A helical minibinder for a DUF3572 domain-containing protein

A helical protein surface that mixes small, aliphatic and polar side chains poses a problem of fit: a partner must cover the nonpolar groups without crowding them or depriving the polar ones of hydrogen bonds. The DUF3572 domain-containing protein from Rhizobiaceae presented such a surface to a minibinder of 64 residues.

Target sequence: MQGEADALAIVILTWLGSQPDLMGRFLALTGIDVSALRQAAQEPGFGGGLTGFLMNHEPTLMSFCADNDVTVEFVQSCHRLLTGPTEGVWL

Starting binder sequence: MKKEELEEAKKEIKKVGKKKGLNYKENEPFFEAIFDLLEFLADDDTPEEAVEFAEELLELYLKN

The two are predicted to dock like this:
Amino acid sequence: MQGEADALAIVILTWLGSQPDLMGRFLALTGIDVSALRQAAQEPGFGGGLTGFLMNHEPTLMSFCADNDVTVEFVQSCHRLLTGPTEGVWL
Amino acid sequence: MKKEELEEAKKEIKKVGKKKGLNYKENEPFFEAIFDLLEFLADDDTPEEAVEFAEELLELYLKN
Repeated sequence: MQGEADALAIVILTWLGSQPDLMGRFLALTGIDVSALRQAAQEPGFGGGLTGFLMNHEPTLMSFCADNDVTVEFVQSCHRLLTGPTEGVWL
Repeated sequence: MKKEELEEAKKEIKKVGKKKGLNYKENEPFFEAIFDLLEFLADDDTPEEAVEFAEELLELYLKN
């Protein structure tokens, strides 16, 4: 499950690469400069940020799920794994 | 990075993927998504930085 959660985070990141408006919004909300994106992608919490970004805007989440043939429940499960009990609690 | 440099980086990324067992033809959508991401970042990266980043993405993907 953890490996699948990491893989989903990469899919989200690469999907955002083809969605310039959404990528810009993600960077603005997280405070990440585009020149720092590669380094930020190596941080432990980055995957939680990606899944959280999707989950905080349902139209975006639904678009991602349709484009990538995954369920909303799968994204939610990956988010829980990526954020864990020690980062935050999403019940 | 310039268009020529980007195309060379894409070739290298395909070679790196092949060495890791990830064939471009069988995984074309994933490779093309990486290339789209690199095009978004292209102005700030050297070709070597682009290949290194793509290699990290490939390794994370293959952990599945």

All structures and outcomes described here were computational predictions, and none was tested by experiment. Each trial introduced mutations into the template, the best design up to that point. The first template was the starting binder, which could not be placed reliably on the target.

In the first trial, the binder with p.Phe40Leu/p.Glu59Asp was predicted to underperform the template. The mutations shrank a hydrophobic side chain in its second helix and shortened an acid in its third. Neither design had a dependable binding mode, so contacts could not explain the decline.

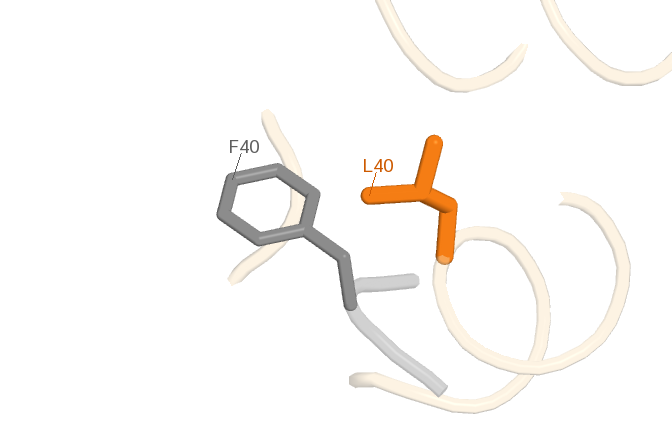
Binder mutation p.Phe40Leu, with the old binder overlaid on the new pose and no target residue near enough to draw; close-ups show old side chains in gray, new ones in orange and target residues in blue. The close-ups each come from a single predicted structure, whose polar contacts are dashed; some don't hold up in repeat predictions, and the text doesn't count them.

Once p.Leu37Ile/p.Phe40Ala was introduced, the modelled interaction weakened. Both mutations lay in the binder's second helix, one moving a branch toward the backbone and the other removing a ring. The binder's placement remained uncertain, and the starting design was kept.

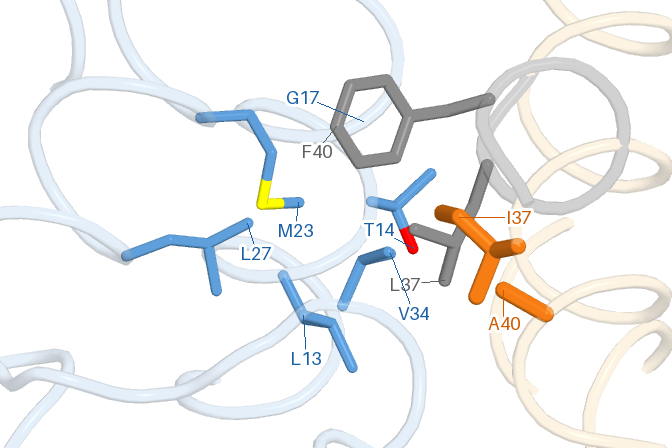
Binder mutations p.Leu37Ile/p.Phe40Ala with target Leu13, Thr14, Gly17, Met23, Leu27 and Val34.

When the binder underwent p.Ala33Gly/p.Asp44Tyr, its complex was expected to form far more readily. A defined binding mode emerged, in which binder Gly33, in the second helix, grazed target Thr14, and binder Tyr44, in a loop, lay against target Val34 and Ser35. Losing a methyl group may have let the helix approach, and a ring probably covered valine better than a carboxylate could. Their contributions were not separated, and both were carried into the new template.

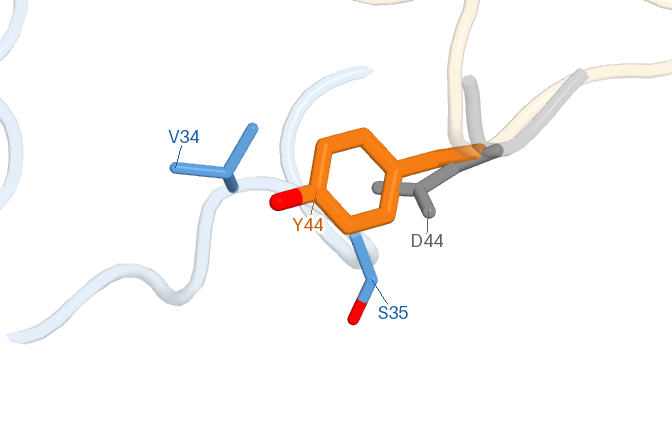
Binder mutation p.Asp44Tyr with target Val34 and Ser35.

The binder with p.Leu57Trp/p.Leu60Ile was predicted to fall far short of this template. Both leucines, in its third helix, had rested on target Ile10, with Leu60 also reaching target Trp90. The variant had no reliable placement, perhaps because the bulky indole or the branching of isoleucine spoiled that fit.

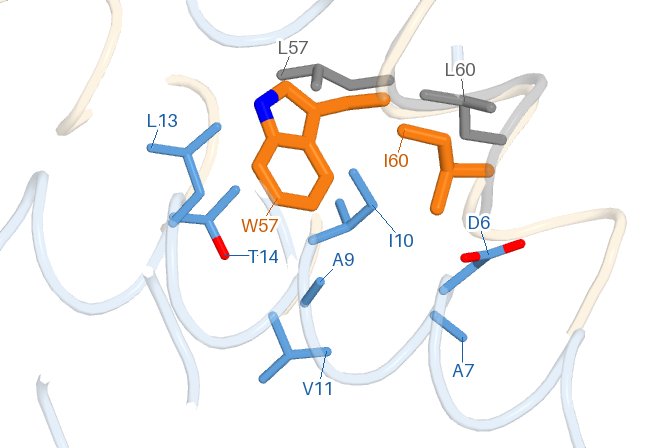
Binder mutations p.Leu57Trp/p.Leu60Ile overlaid on the template's pose, with target Asp6, Ala7, Ile10, Leu13 and Thr14.

Once p.Ile34Asn/p.Leu41Thr was introduced, the computed interaction weakened. In the binder's second helix, position 34 only brushed target Thr14 with either residue. Binder Leu41, however, had packed against target Leu37, whereas threonine scarcely reached it or target Val34. Elsewhere, binder Leu57 gained target Leu13 and binder Tyr61 lost target Ala7. The more polar side chains plausibly supplied too little nonpolar surface.

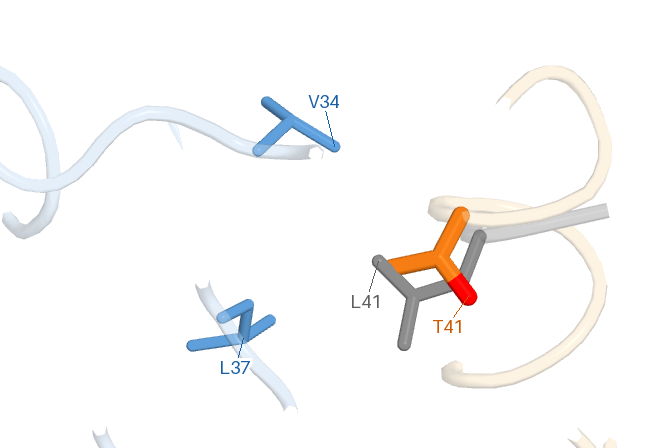
Binder mutation p.Leu41Thr with target Val34 and Leu37.

With p.Gly33Asp/p.Tyr61His, the complex was expected to form less readily. Binder Asp33 pressed on target Thr14, which glycine had only grazed. In the third helix, histidine did not maintain the tyrosine's contact with target Ala7, although binder Asn64 now met that residue. Either a partly buried charge or the smaller ring could have been responsible.

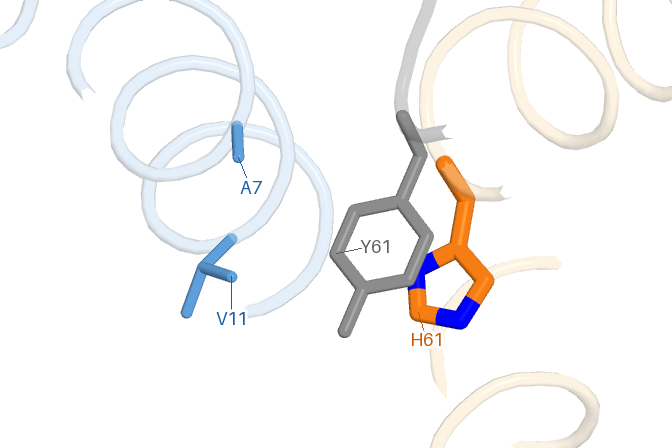
Binder mutation p.Tyr61His with target Ala7 and Val11.

The binder with p.Phe53Asp/p.Tyr61Leu was predicted to underperform the template severely. Its third helix gave up two rings, Phe53 from against target Arg38 and Ala41, and Tyr61 from against target Ala7, and no dependable binding mode remained. Although aspartate can pair with arginine, it probably could not replace a ring covering the nonpolar parts of that patch.

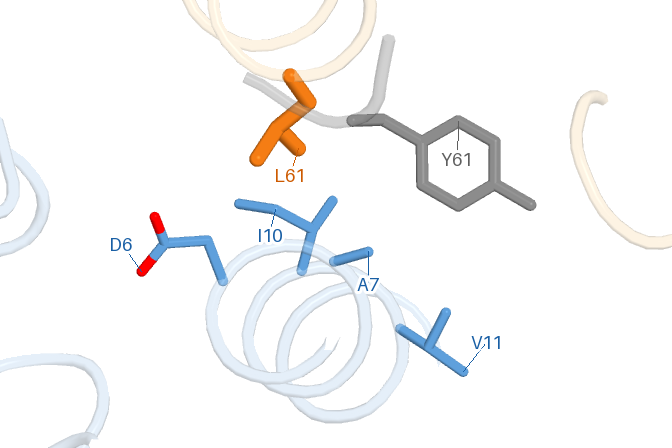
Binder mutation p.Tyr61Leu overlaid on the template's pose, with target Asp6, Ala7, Ile10 and Val11.

Once p.Asp36Leu/p.Leu60Phe was introduced, the modelled interaction weakened sharply. Binder Asp36, in the second helix, had lain against target Ser18, and binder Leu60 against target Ile10 and Trp90. The variant could not be positioned with confidence. Leucine offered the serine hydroxyl no partner, and phenylalanine may have been too large for its place.

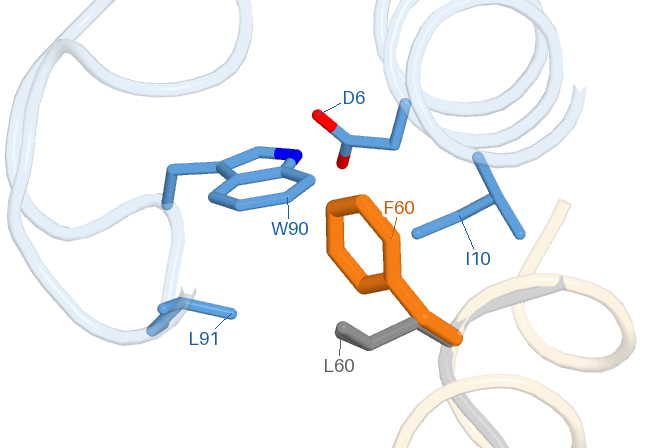
Binder mutation p.Leu60Phe overlaid on the template's pose, with target Asp6, Ile10, Trp90 and Leu91.

After p.Phe53Leu/p.Asn64Val, the complex was expected to form far less readily. Binder Leu53 kept target Arg38 but no longer reached Ala41. At the binder's C terminus, Asn64 had made a hydrogen bond to the backbone of target Gly3; valine, whose side chain cannot do so, settled on target Ala7, which binder Tyr61 lost. Hydrophobicity alone apparently did not compensate for the missing ring and amide.

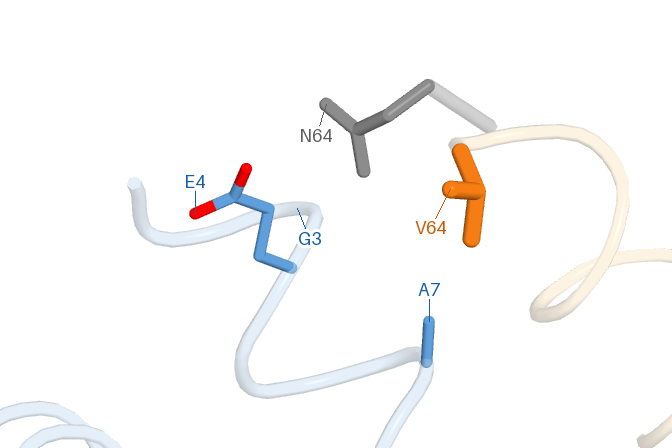
Binder mutation p.Asn64Val with target Gly3, Glu4 and Ala7.

The binder with p.Val16Ile/p.Asp36Gly roughly matched the template in predicted binding. Position 16, in its first helix, made no lasting target contact with either residue, while Gly36 left target Ser18 and skimmed target Gly17. Binder Phe30, Leu41 and Asn64 gained target Thr14, Val34 and Ala7, respectively. Against this, binder Glu56 lost its hydrogen bond to target Gln42, and binder Leu57 and Tyr61 lost target Ile10 and Ala7. The changes seemed to cancel, and the template was retained.

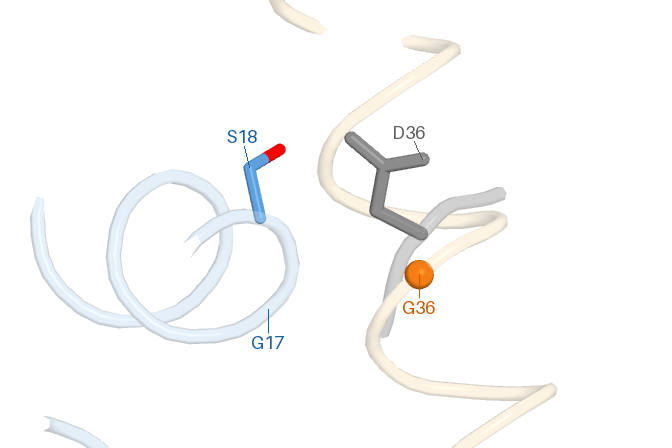
Binder mutation p.Asp36Gly with target Gly17 and Ser18.

Once p.Gly33Ala/p.Asn64Gln was introduced, the computed interaction weakened. The restored methyl group of binder Ala33 bore on target Thr14, the longer amide of binder Gln64 missed the hydrogen bond to target Gly3, and binder Tyr61 left target Ala7. As with aspartate, more contact at position 33 accompanied a poorer result, although the second mutation again obscured the cause.

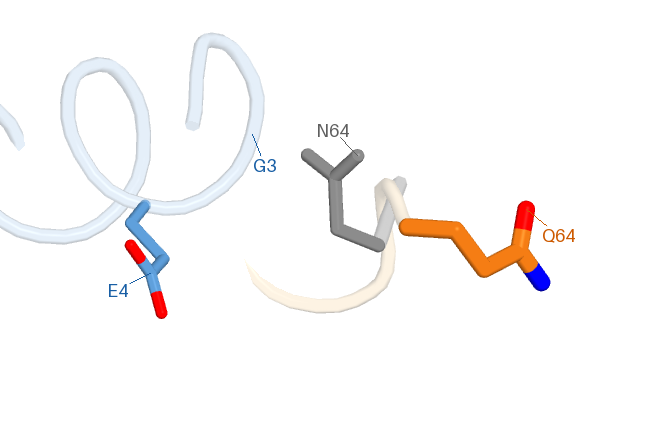
Binder mutation p.Asn64Gln with target Gly3 and Glu4.

When the binder underwent p.Leu37Gln/p.Leu60Tyr, its complex was expected to form much less readily. Binder Leu37 had covered target Leu13 and Gly17, and binder Leu60 had met target Ile10 and Trp90, but the variant had no well-defined placement. An amide is costly to bury on a nonpolar patch, and tyrosine, like phenylalanine, may have overfilled position 60.

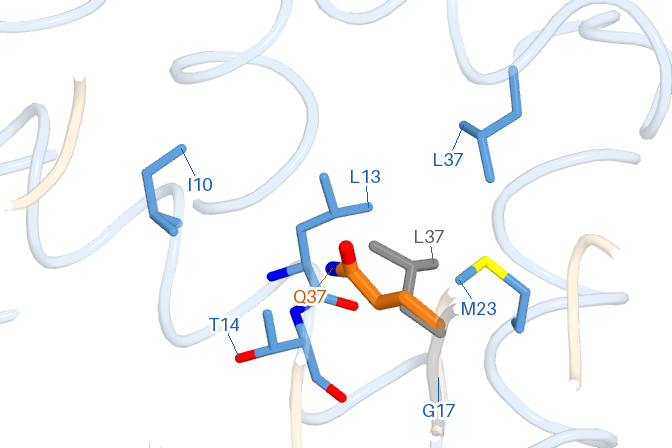
Binder mutation p.Leu37Gln overlaid on the template's pose, with target Ile10, Leu13, Thr14, Gly17, Met23 and Leu37.

The binder with p.Ile34Pro/p.Asp36Ile was predicted to bind far more poorly than the template. The original residues had brushed target Thr14 and rested on target Ser18, respectively, whereas the variant's binding mode was uncertain. Proline, lacking a backbone amide hydrogen, may have disrupted the second helix, and isoleucine may have suited the serine poorly.

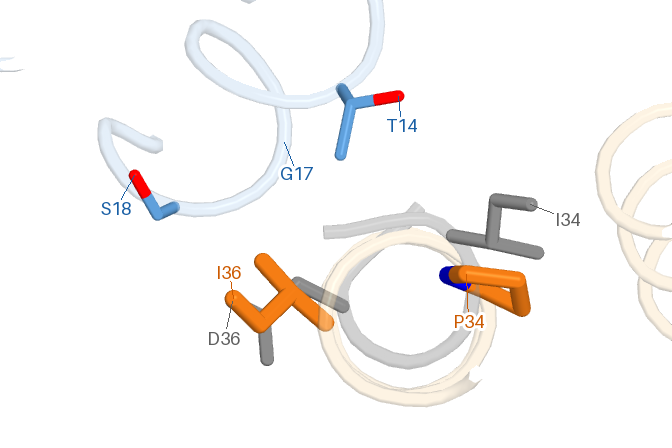
Binder mutations p.Ile34Pro/p.Asp36Ile with target Thr14, Gly17 and Ser18.

Once p.Asp36Ala/p.Glu56Arg was introduced, the modelled interaction persisted at about the same strength. Binder Ala36 still met target Ser18. Binder position 56 exchanged its hydrogen bond to target Gln42 for packing against target Leu91, which binder Leu57 also reached. Neither acid therefore appeared indispensable, but the template stayed as it was.

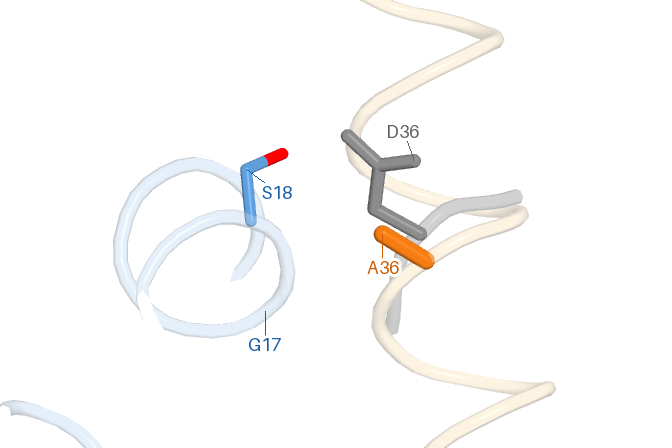
Binder mutation p.Asp36Ala with target Gly17 and Ser18.

With p.Phe40Leu/p.Glu56Tyr, the complex was expected to form more readily. Binder Phe40 had touched target Met23, Leu27 and Val34, of which leucine kept only Val34, and binder Tyr56 lay against target Gln42 in place of the hydrogen bond. Binder Phe30 and Leu37 gained target Thr14, and binder Asp36 formed a hydrogen bond to target Ser18, suggesting a better seated second helix. This variant became the template. Leu40 had also appeared in the unfavorable first trial, so any benefit from it may have depended on its surroundings.

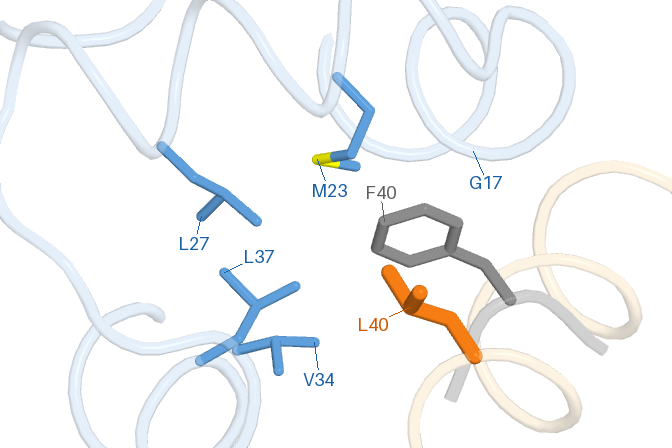
Binder mutation p.Phe40Leu with target Gly17, Met23, Leu27, Val34 and Leu37.

The binder with p.Leu37Ile/p.Leu60Thr was predicted to outbind that template by a wide margin. Binder Ile37 kept target Leu13 and Gly17 but released Thr14, while binder Thr60 kept target Ile10 and added Asp6. Threonine, small and partly polar, plausibly suited this boundary between an aliphatic residue and an acid. Neither mutation was tested alone, and both were carried forward.

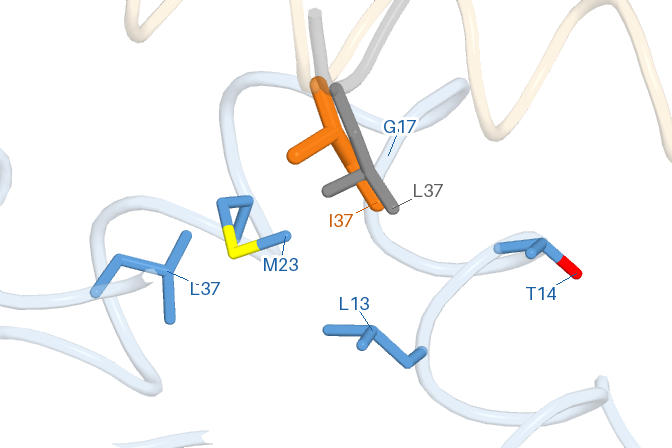
Binder mutation p.Leu37Ile with target Leu13, Thr14, Gly17, Met23 and Leu37.

The best design overall thus carried p.Ala33Gly/p.Leu37Ile/p.Phe40Leu/p.Asp44Tyr/p.Glu56Tyr/p.Leu60Thr. Its interface was modelled with confidence, and its predicted binding far surpassed that of the starting binder.

Final binder sequence: MKKEELEEAKKEIKKVGKKKGLNYKENEPFFEGIFDILELLADYDTPEEAVEFAEYLLETYLKN

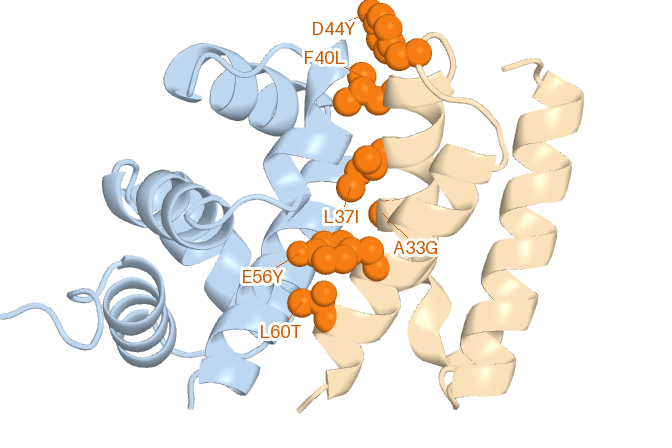
The whole final complex, with the target in pale blue, the binder in pale orange and side chains that differ from the start as orange spheres.

The predictions favored a largely nonpolar face built from the binder's second and third helices and the loop between them. In the second helix, Phe30 covered target Ile10 and Thr14, and aliphatic residues did much of the rest: Ile37 on target Leu13 and Gly17, Leu40 on target Val34, and Leu41 on target Val34 and Leu37. Beyond it, rings were favored, with binder Tyr44 on target Val34 and Ser35, Phe53 on target Arg38 and Ala41, Tyr56 on target Gln42, and Tyr61 on target Ala7, Ile10 and Val11. Binder Leu57 and the small Thr60 shared target Ile10, and glycine was preferred at binder position 33. Polar contacts completed the face, as binder Asp45 and Glu49, never varied, formed salt bridges with target Arg38, and binder Asp36 hydrogen bonded to target Ser18, although glycine and alanine had been tolerated there.

Because mutations came in pairs, the liabilities could only be inferred. The predictions disfavored binders with added bulk at 33, 57 or 60, polar residues at 37 or 41, proline or asparagine at 34, large aliphatic residues at 36, replacement of Phe53 or Tyr61, or loss of Asn64. On the whole, they favored side chains matched in size and polarity to each patch over those that were simply larger or more hydrophobic.